# Designing a minibinder against a FeoC domain protein

The target is the transcriptional regulator HTH-type FeoC domain-containing protein from Pararhodospirillum.

Target sequence: MILQRLKTTLRTRREASLGDLSREMEAAPEAVETMLDHWIARGQVEKRAPACSKSGCSCGKKTDGALYVWTGT

Starting binder sequence: SPEEEIEELIQDILEKLLNAFVEIVMSIKRSVERILRRELGLPPRIAERIADRVERRLIRIWKIIKRRIKRILYRALRN

Co-folded model of the target and the binder:
Amino acid sequence: MILQRLKTTLRTRREASLGDLSREMEAAPEAVETMLDHWIARGQVEKRAPACSKSGCSCGKKTDGALYVWTGT
Amino acid sequence: SPEEEIEELIQDILEKLLNAFVEIVMSIKRSVERILRRELGLPPRIAERIADRVERRLIRIWKIIKRRIKRILYRALRN
């Protein structure tokens, strides 16, 4: 149930931040990370650094965390 | 290969178990927050903070559970 909801959400969006997913799932970021780590280990999700982790970003906040991308089918 | 089929089966089982585990953790988190707020009269912000800590601690247990279940499943399925 919760894993299927998270999987469907990420597949539909193709990419989402940890903060966006945590708010959508109404779950702590640690719980969402644990679920995403399962799909990362299976090669279905890729974790990317936040876009604002590099110099030159015009980002007002850094609290949303890493970006996760659905790479499976 | 038979080894790849066994690994995929184990990962499918672990996915279902992870779903059940997270649902249990979230239920415990909500109950803790409710009890602290309603039975002990704590401010909502404090009750949420404590419940979040409980959730984080419980989620960490999954790594231990996963390793042990995976070992049991490998032993059961390789024969």
């Amino acid at each position: 149930m919760i894993l299927q909801r998270l999987k469907t959400t990420l597949r539909t969006r193709r990419e989402a931040s940890l903060g966006d997913l945590s708010r959508e799932m109404e779950a702590a970021p640690e719980a969402v990370e644990t679920m995403l780590d399962h799909w990362i280990a299976r090669g279905q999700v890729e974790k990317r650094a936040p876009a604002c982790s590099k110099s030159g970003c015009s980002c007002g906040k850094k609290t949303d965390g890493a970006l996760y991308v659905w790479t499976g089918t | 290969s038979p080894e790849e089929e066994i690994e995929e089966l184990i990962q499918d089982i672990l996915e279902k178990l992870l779903n059940a585990f997270v649902e249990i953790v979230m239920s415990i988190k909500r109950s803790v927050e409710r009890i602290l707020r309603r039975e002990l009269g704590l401010p909502p912000r404090i009750a949420e903070r404590i419940a979040d800590r409980v959730e984080r601690r419980l989620i960490r247990i999954w790594k231990i559970i996963k390793r042990r279940i995976k070992r049991i499943l490998y032993r059961a399925l390789r024969n």

All structures and outcomes here are computed predictions, so experiments might show something different.

## 1. E15Q

Problem: Should I expect E15Q to leave binding to the target intact, or change it?

Solution: Change it, much for the worse, in the prediction. In the starting design, Glu15 on the binder's first helix hydrogen-bonds to target His38 and forms a salt bridge with target Arg42. Glutamine is similar in size but neutral, and the candidate cannot be placed reliably on the target. The negative charge probably matters.

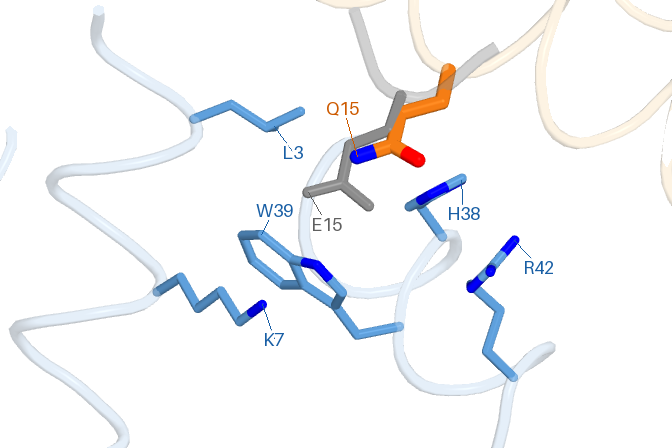
E15Q is shown with the old side chain in gray, the new in orange, and target residues including His38 and Arg42 in blue. Each close-up shows one of several predicted models, with close polar atoms joined by dashes; some don't hold up in repeat predictions, and the text doesn't count them.

## 2. L18V+E55D+R56F

Problem: Could you tell me whether L18V+E55D+R56F improves affinity for the target?

Solution: No, predicted affinity drops far below the start. Binder Leu18 lies against target Leu3, Met35 and His38. On the binder's second helix, Glu55 hydrogen-bonds to the backbone of target Ala28, and Arg56 meets target Glu30. Shorter side chains at 18 and 55 may fail to reach, but no dependable arrangement emerges, and the substitutions cannot be judged separately.

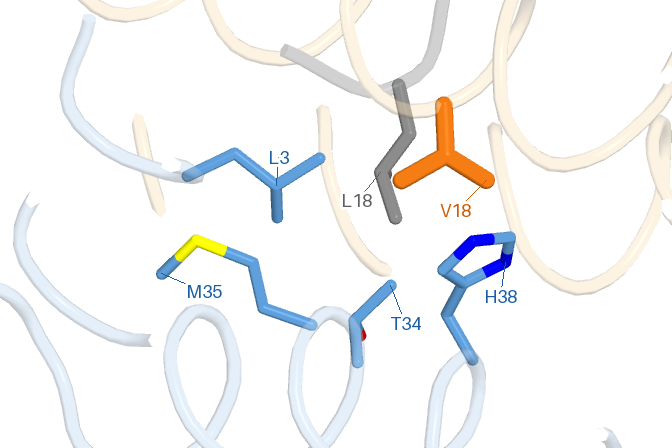
L18V appears beside target Leu3, Thr34, Met35 and His38.

## 3. E55M

Problem: Does E55M strengthen or weaken the complex with the target?

Solution: It strengthens the modelled complex, and this candidate becomes the current lead. Methionine gives up the backbone hydrogen bond to target Ala28 but rests against both Ala28 and target Glu30. Removing a negative charge beside that glutamate plausibly helps. Elsewhere, binder Glu8 gains a salt bridge to target Arg42, while binder Ile59 and Trp62 lose some packing.

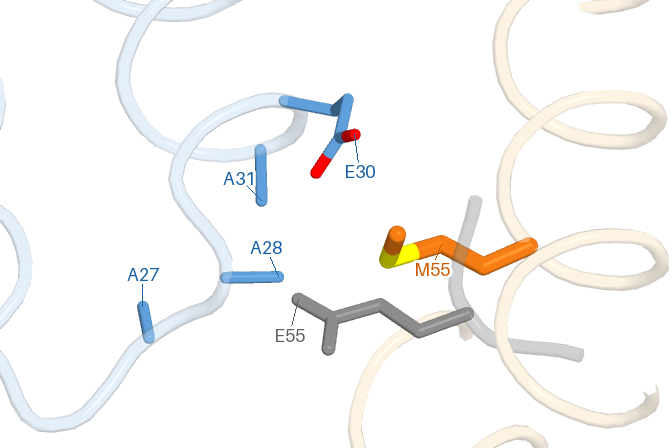
E55M is shown with target Ala27, Ala28, Glu30 and Ala31.

## 4. D12L

Problem: Does D12L reduce how well the binder holds onto the target?

Solution: No, the predicted hold is about the same, and the current lead stays. Binder Asp12 forms a salt bridge with target Arg42, whereas leucine finds no lasting partner. Binder Glu15 also loses its bridge to that arginine, suggesting that not every ion pair there is essential.

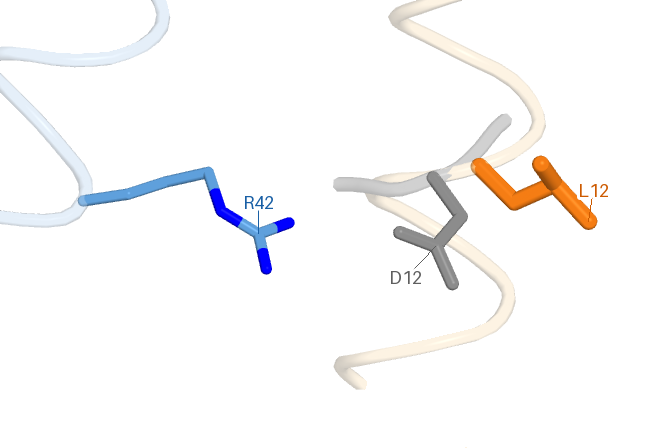
D12L is shown with target Arg42.

## 5. K29Y

Problem: Give me a call on K29Y: keep, cut, or indifferent?

Solution: Indifferent; computed binding is flat. Lys29, on the binder's first helix, only grazes target Ala28, and tyrosine makes no consistent contact. This peripheral substitution is not carried forward.

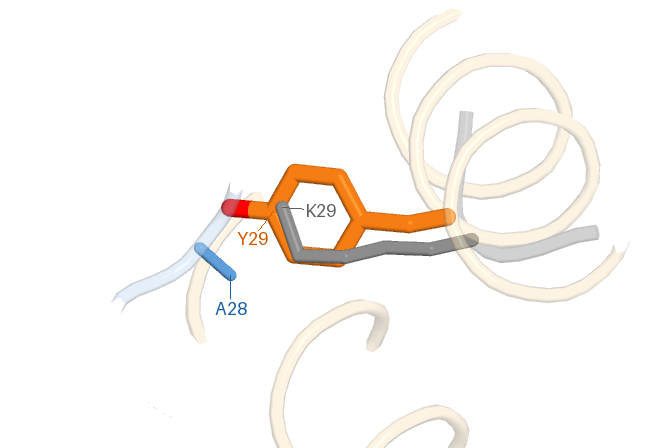
K29Y is shown with target Ala28.

## 6. E15R+E23Q+M55K

Problem: Is the E15R+E23Q+M55K candidate going to bind the target worse?

Solution: Yes, far worse by prediction, with no trustworthy placement. Arginine reverses the charge facing target Arg42, glutamine neutralizes the side chain against target Ile2, and lysine replaces the methionine beside target Ala28 and Glu30. Repulsion at binder position 15 would fit the E15Q result, though it is not isolated here.

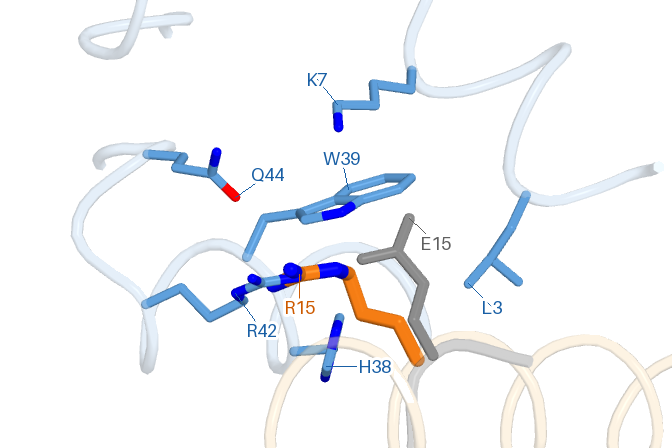
E15R, overlaid on the earlier design's pose, appears with target Lys7, His38, Trp39 and Arg42.

## 7. D12M+V22I+M26Y

Problem: Should I expect D12M+V22I+M26Y to preserve binding, or change it?

Solution: Expect a large change for the worse. Binder Val22 touches target Ile2 and Met35, but isoleucine keeps only Ile2. Binder Met12 cannot form the salt bridge to target Arg42, while binder Tyr26 trades packing against target Ala28 for a backbone hydrogen bond. Binder Glu15 also loses its hydrogen bond to target His38, so added bulk may be shifting the helix.

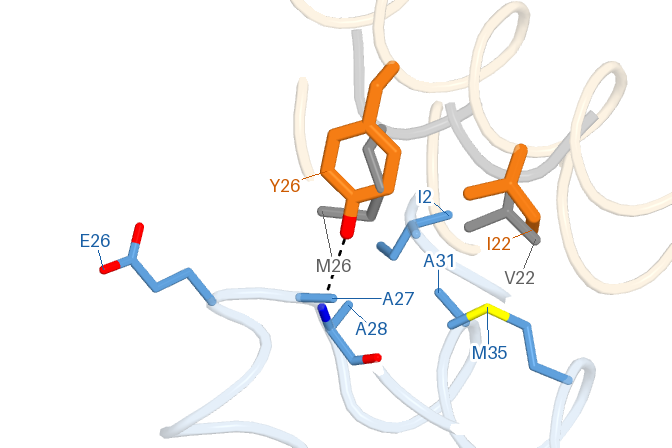
M26Y and V22I appear with target Ile2, Ala27, Ala28 and Met35.

## 8. V22S

Problem: Could you tell me whether V22S improves this binder's affinity?

Solution: No, predicted affinity drops sharply. Small, polar serine only brushes target Ile2 and Met35, where valine fits closely. Binder Asn19 also loses its hydrogen bond to the backbone of target Ile2. New contacts elsewhere apparently cannot make up for leaving this hydrophobic patch underfilled.

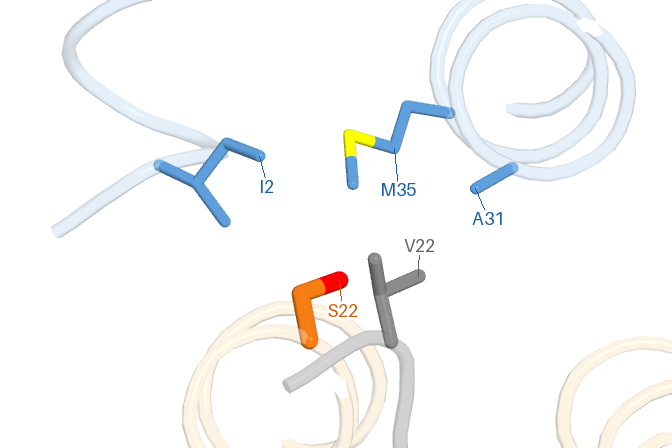
V22S is shown with target Ile2, Ala31 and Met35.

## 9. V22E

Problem: Does V22E strengthen or weaken the complex?

Solution: It greatly weakens the modelled complex. Glutamate retains valine's contact with target Met35 but loses target Ile2. Taking a carboxylate out of water and placing it among nonpolar side chains is costly, which probably contributes.

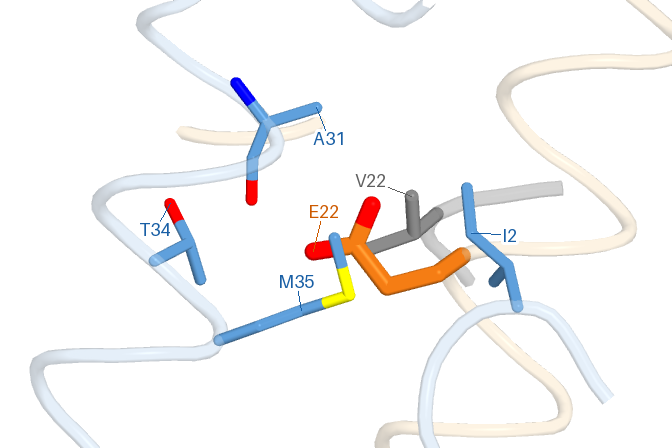
V22E appears beside target Ile2, Ala31, Thr34 and Met35.

## 10. E15R+N19Y+M55Q

Problem: May I ask whether E15R+N19Y+M55Q reduces the binder's hold?

Solution: Yes, the predicted hold is greatly reduced, and the binder's position becomes uncertain. In the current lead, Asn19 hydrogen-bonds to the backbone of target Met1, Ile2 and Leu3, an arrangement tyrosine is unlikely to reproduce. The charge reversal near target Arg42 and the more polar side chain near target Ala28 may also contribute.

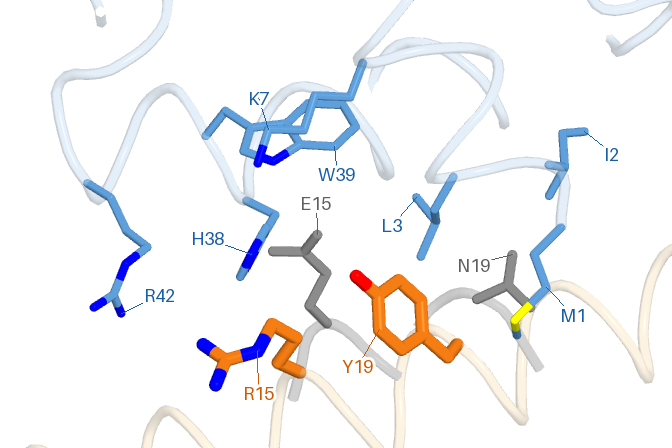
E15R and N19Y appear with target Met1, Ile2, Leu3, His38 and Arg42.

## 11. E8V+E15D+L18F

Problem: Give me a call on E8V+E15D+L18F: keep, cut, or indifferent?

Solution: Cut; computed binding worsens severely, leaving no reliable complex to inspect. Valine removes a charge that pairs with target Arg42. Aspartate keeps the charge at binder position 15 but shortens its reach, and phenylalanine may crowd the space leucine occupies between target Leu3, Thr34, Met35 and His38. Any of these could be responsible.

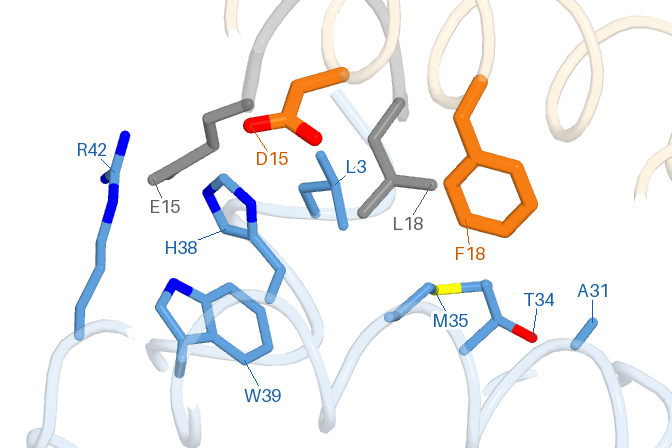
L18F and E15D appear with target Leu3, Met35, His38 and Arg42.

## 12. Q11Y+V22Y+W62N

Problem: Is the Q11Y+V22Y+W62N candidate going to bind worse?

Solution: Yes, it is predicted to bind far worse. Binder Tyr11 reaches beyond target Arg42 to His38 and Ala41, binder Tyr22 adds target Ala31, and binder position 62 still only skims target Thr34. However, binder Glu15 loses its hydrogen bond to target His38, and binder Leu18 loses target Thr34 and Met35. The rings may gain their contacts at the expense of more useful ones.

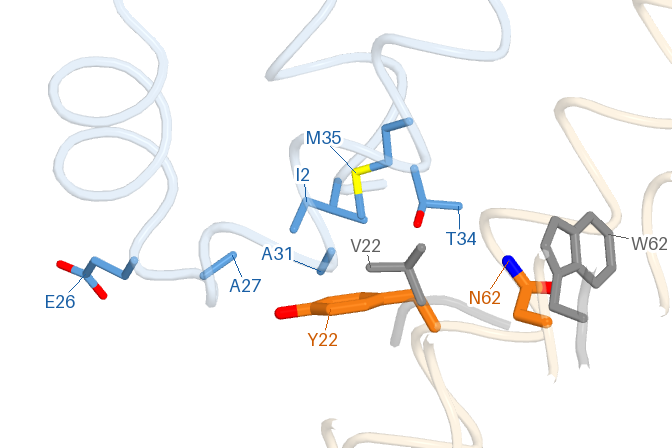
V22Y and W62N appear with target Ile2, Ala31, Thr34 and Met35.

## 13. Q11D

Problem: Should I expect Q11D to leave binding intact, or change it?

Solution: Expect it to leave binding about as it is. Binder Gln11 leans against target Arg42, and aspartate keeps that contact while adding a salt bridge. Binder Glu8, Asp12 and Glu15 already pair with this arginine, so another acid may add little. The current lead keeps glutamine.

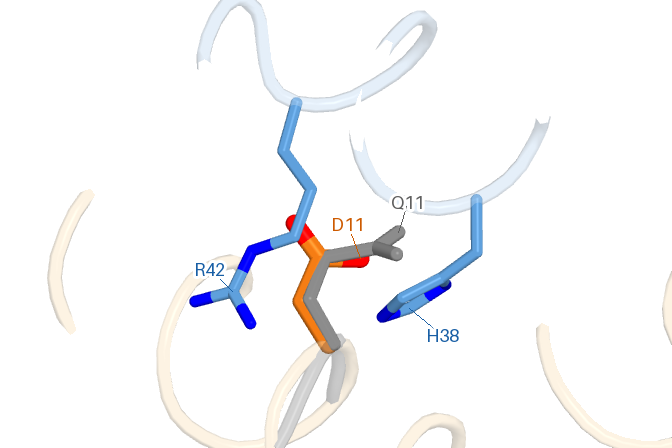
Q11D is shown with target His38 and Arg42.

## 14. E23D+A51G+D52T

Problem: Could you tell me whether E23D+A51G+D52T improves affinity?

Solution: Yes, predicted affinity improves, and all three substitutions join E55M in the current lead. Where binder Glu23 rests on target Ile2, the shorter aspartate hydrogen-bonds to the backbone of target Met1 and Ile2. Binder Asn19 gives up its bond to that isoleucine, binder Met26 gains packing against it, and binder Glu15 gains a salt bridge to target Lys7. Positions 51 and 52, on the binder's second helix, make no lasting target contact before or after. E23D is thus the likeliest contributor, but no candidate tests it alone.

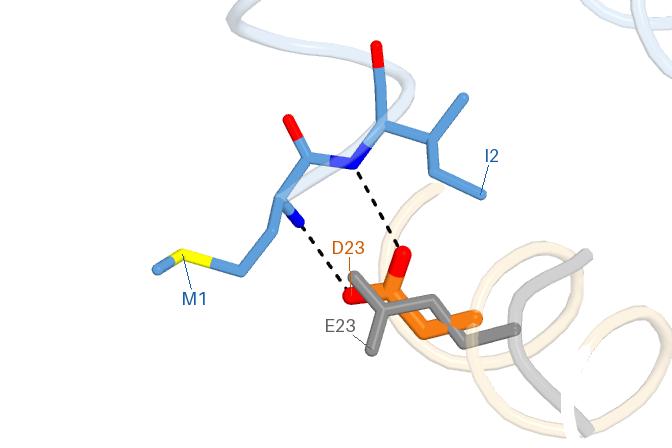
E23D is shown with target Met1 and Ile2.

## 15. Q11L

Problem: Does Q11L strengthen or weaken the complex?

Solution: It weakens the modelled complex considerably. Leucine still touches target Arg42, but binder Glu15 loses a hydrogen bond to target Trp39, and binder Asp23 lets go of target Met1. Since glutamine and aspartate are both tolerated, this position may prefer a polar side chain, though the local contact does not explain the loss.

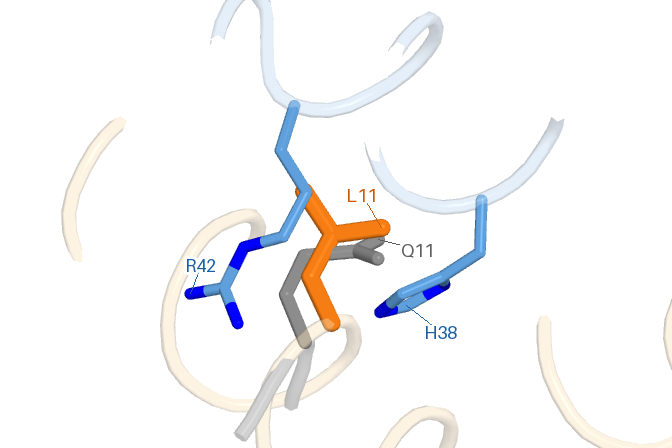
Q11L appears beside target His38 and Arg42.

## 16. E15F+N19Q+D23E

Problem: Does E15F+N19Q+D23E reduce how well the binder holds on?

Solution: Yes, the predicted hold is much reduced. Binder Phe15 lies against target Leu3, His38 and Trp39 but cannot supply glutamate's salt bridges or hydrogen bonds. Binder Gln19 loses the backbone bond to target Met1, and binder Glu23 has no stable partner. Packing seems a poor replacement for these polar interactions, although each substitution's share is unknown.

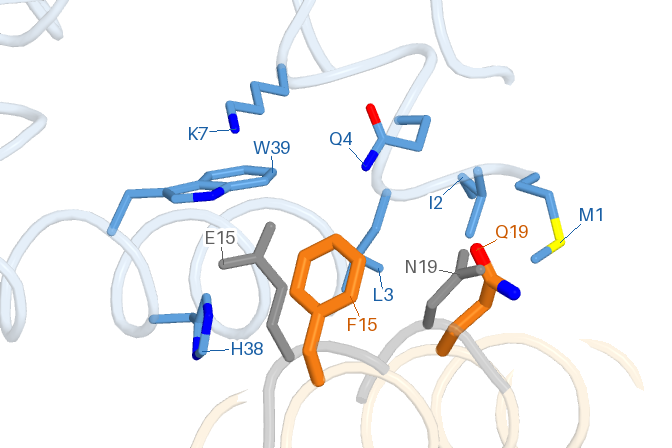
E15F and N19Q appear with target Met1, Leu3, Lys7, His38 and Trp39.

## 17. Q11L+N19D+V22M

Problem: What is your call on Q11L+N19D+V22M: keep, cut, or indifferent?

Solution: Cut; computed binding worsens. Binder Leu11 stays against target Arg42, binder Asp19 extends its backbone bonding to target Ile2 and Leu3, and binder Met22 exchanges target Ile2 for Ala31. The loss is smaller than with Q11L alone, so one or both of the other substitutions may partly compensate.

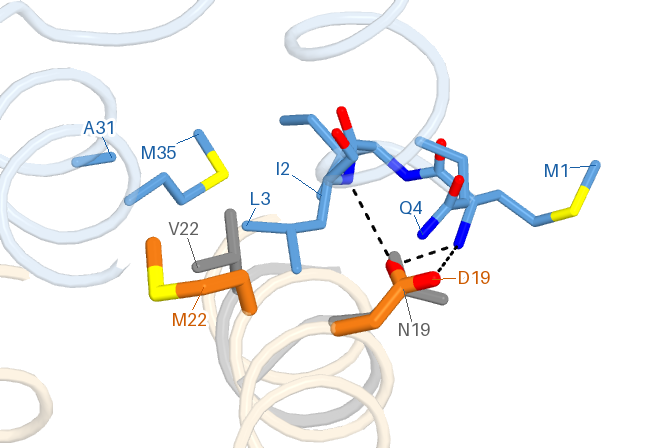
N19D and V22M appear with target Met1, Ile2, Leu3, Ala31 and Met35.

## 18. E48R

Problem: Is the E48R candidate going to bind the target worse?

Solution: Yes, worse by prediction. Neither glutamate nor arginine at this site on the binder's second helix stays in touch with the target, so contacts offer no explanation. An effect on overall charge or the binder's own fold is possible.

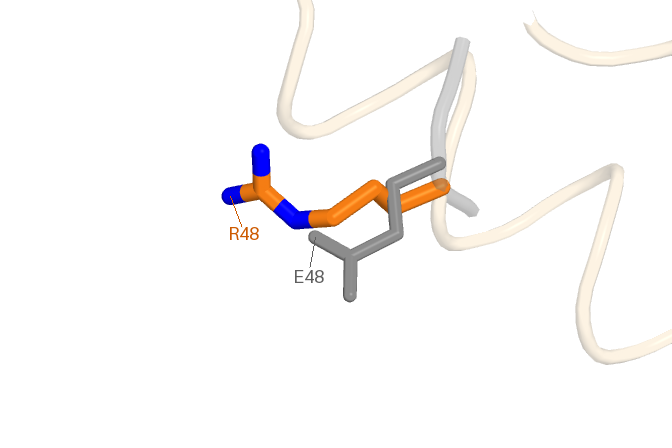
E48R is shown with no target residue close enough to draw.

## 19. V22F

Problem: Should I expect V22F to leave binding intact, or change it?

Solution: Expect it to change, much for the worse. Phenylalanine keeps target Met35 and reaches target Ala31 and Thr34, but leaves Ile2. Binder Leu18 loses target Met35, and binder Asp23 loses its backbone bond to target Ile2. The ring appears too large to fit without disturbing its neighbors.

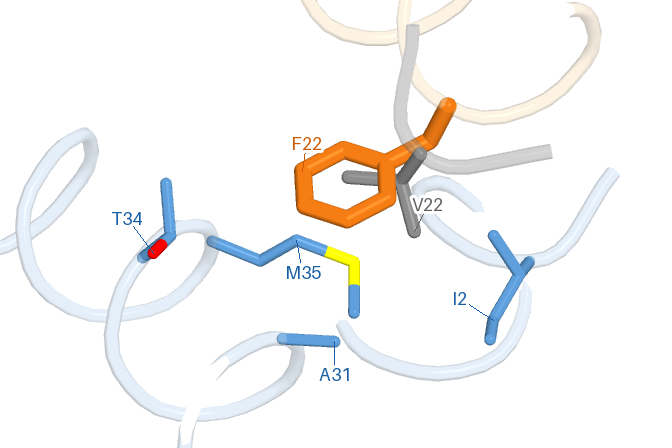
V22F is shown with target Ile2, Ala31, Thr34 and Met35.

## What this target wants from a binder

The best design overall carries E23D+A51G+D52T+E55M and is predicted to bind better than the start, with a confidently modelled interface.

Final binder sequence: SPEEEIEELIQDILEKLLNAFVDIVMSIKRSVERILRRELGLPPRIAERIGTRVMRRLIRIWKIIKRRIKRILYRALRN

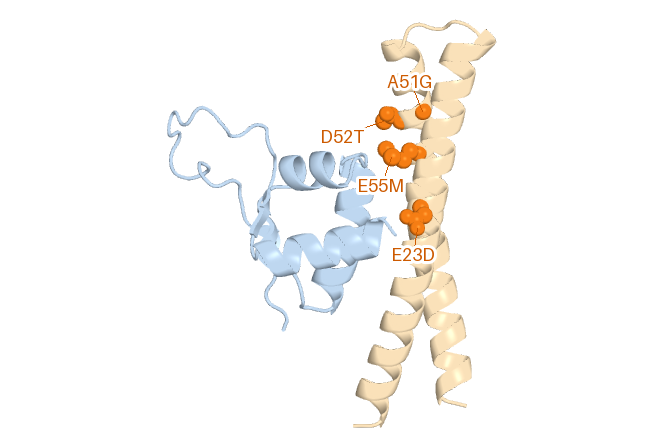
The final complex shows the target in pale blue and the binder in pale orange, with side chains that differ from the start as orange spheres.

The predictions favor an interface carried mainly by the binder's first helix. Glutamate suits position 15, where it links target Lys7, His38, Trp39 and Arg42. Position 22 favors compact, nonpolar valine against target Ile2 and Met35. Binder Leu18 packs between these sites, though its replacements are tested only in combination.

At the target's amino terminus, the predictions favor short side chains that hydrogen-bond to backbone, as binder Asn19 and Asp23 do. On the binder's second helix, methionine is preferred to glutamate at 55, beside target Ala28 and Glu30. Near target Arg42, binder position 11 does best when polar, but adding an acid there or removing the one at 12 changes little.

The predictions argue against removing the charge at binder position 15, putting polar, charged or aromatic side chains at 22, and introducing leucine at 11 or arginine at 48. Extra contacts from bulky residues are not favored when they displace the existing hydrogen bonds and close packing.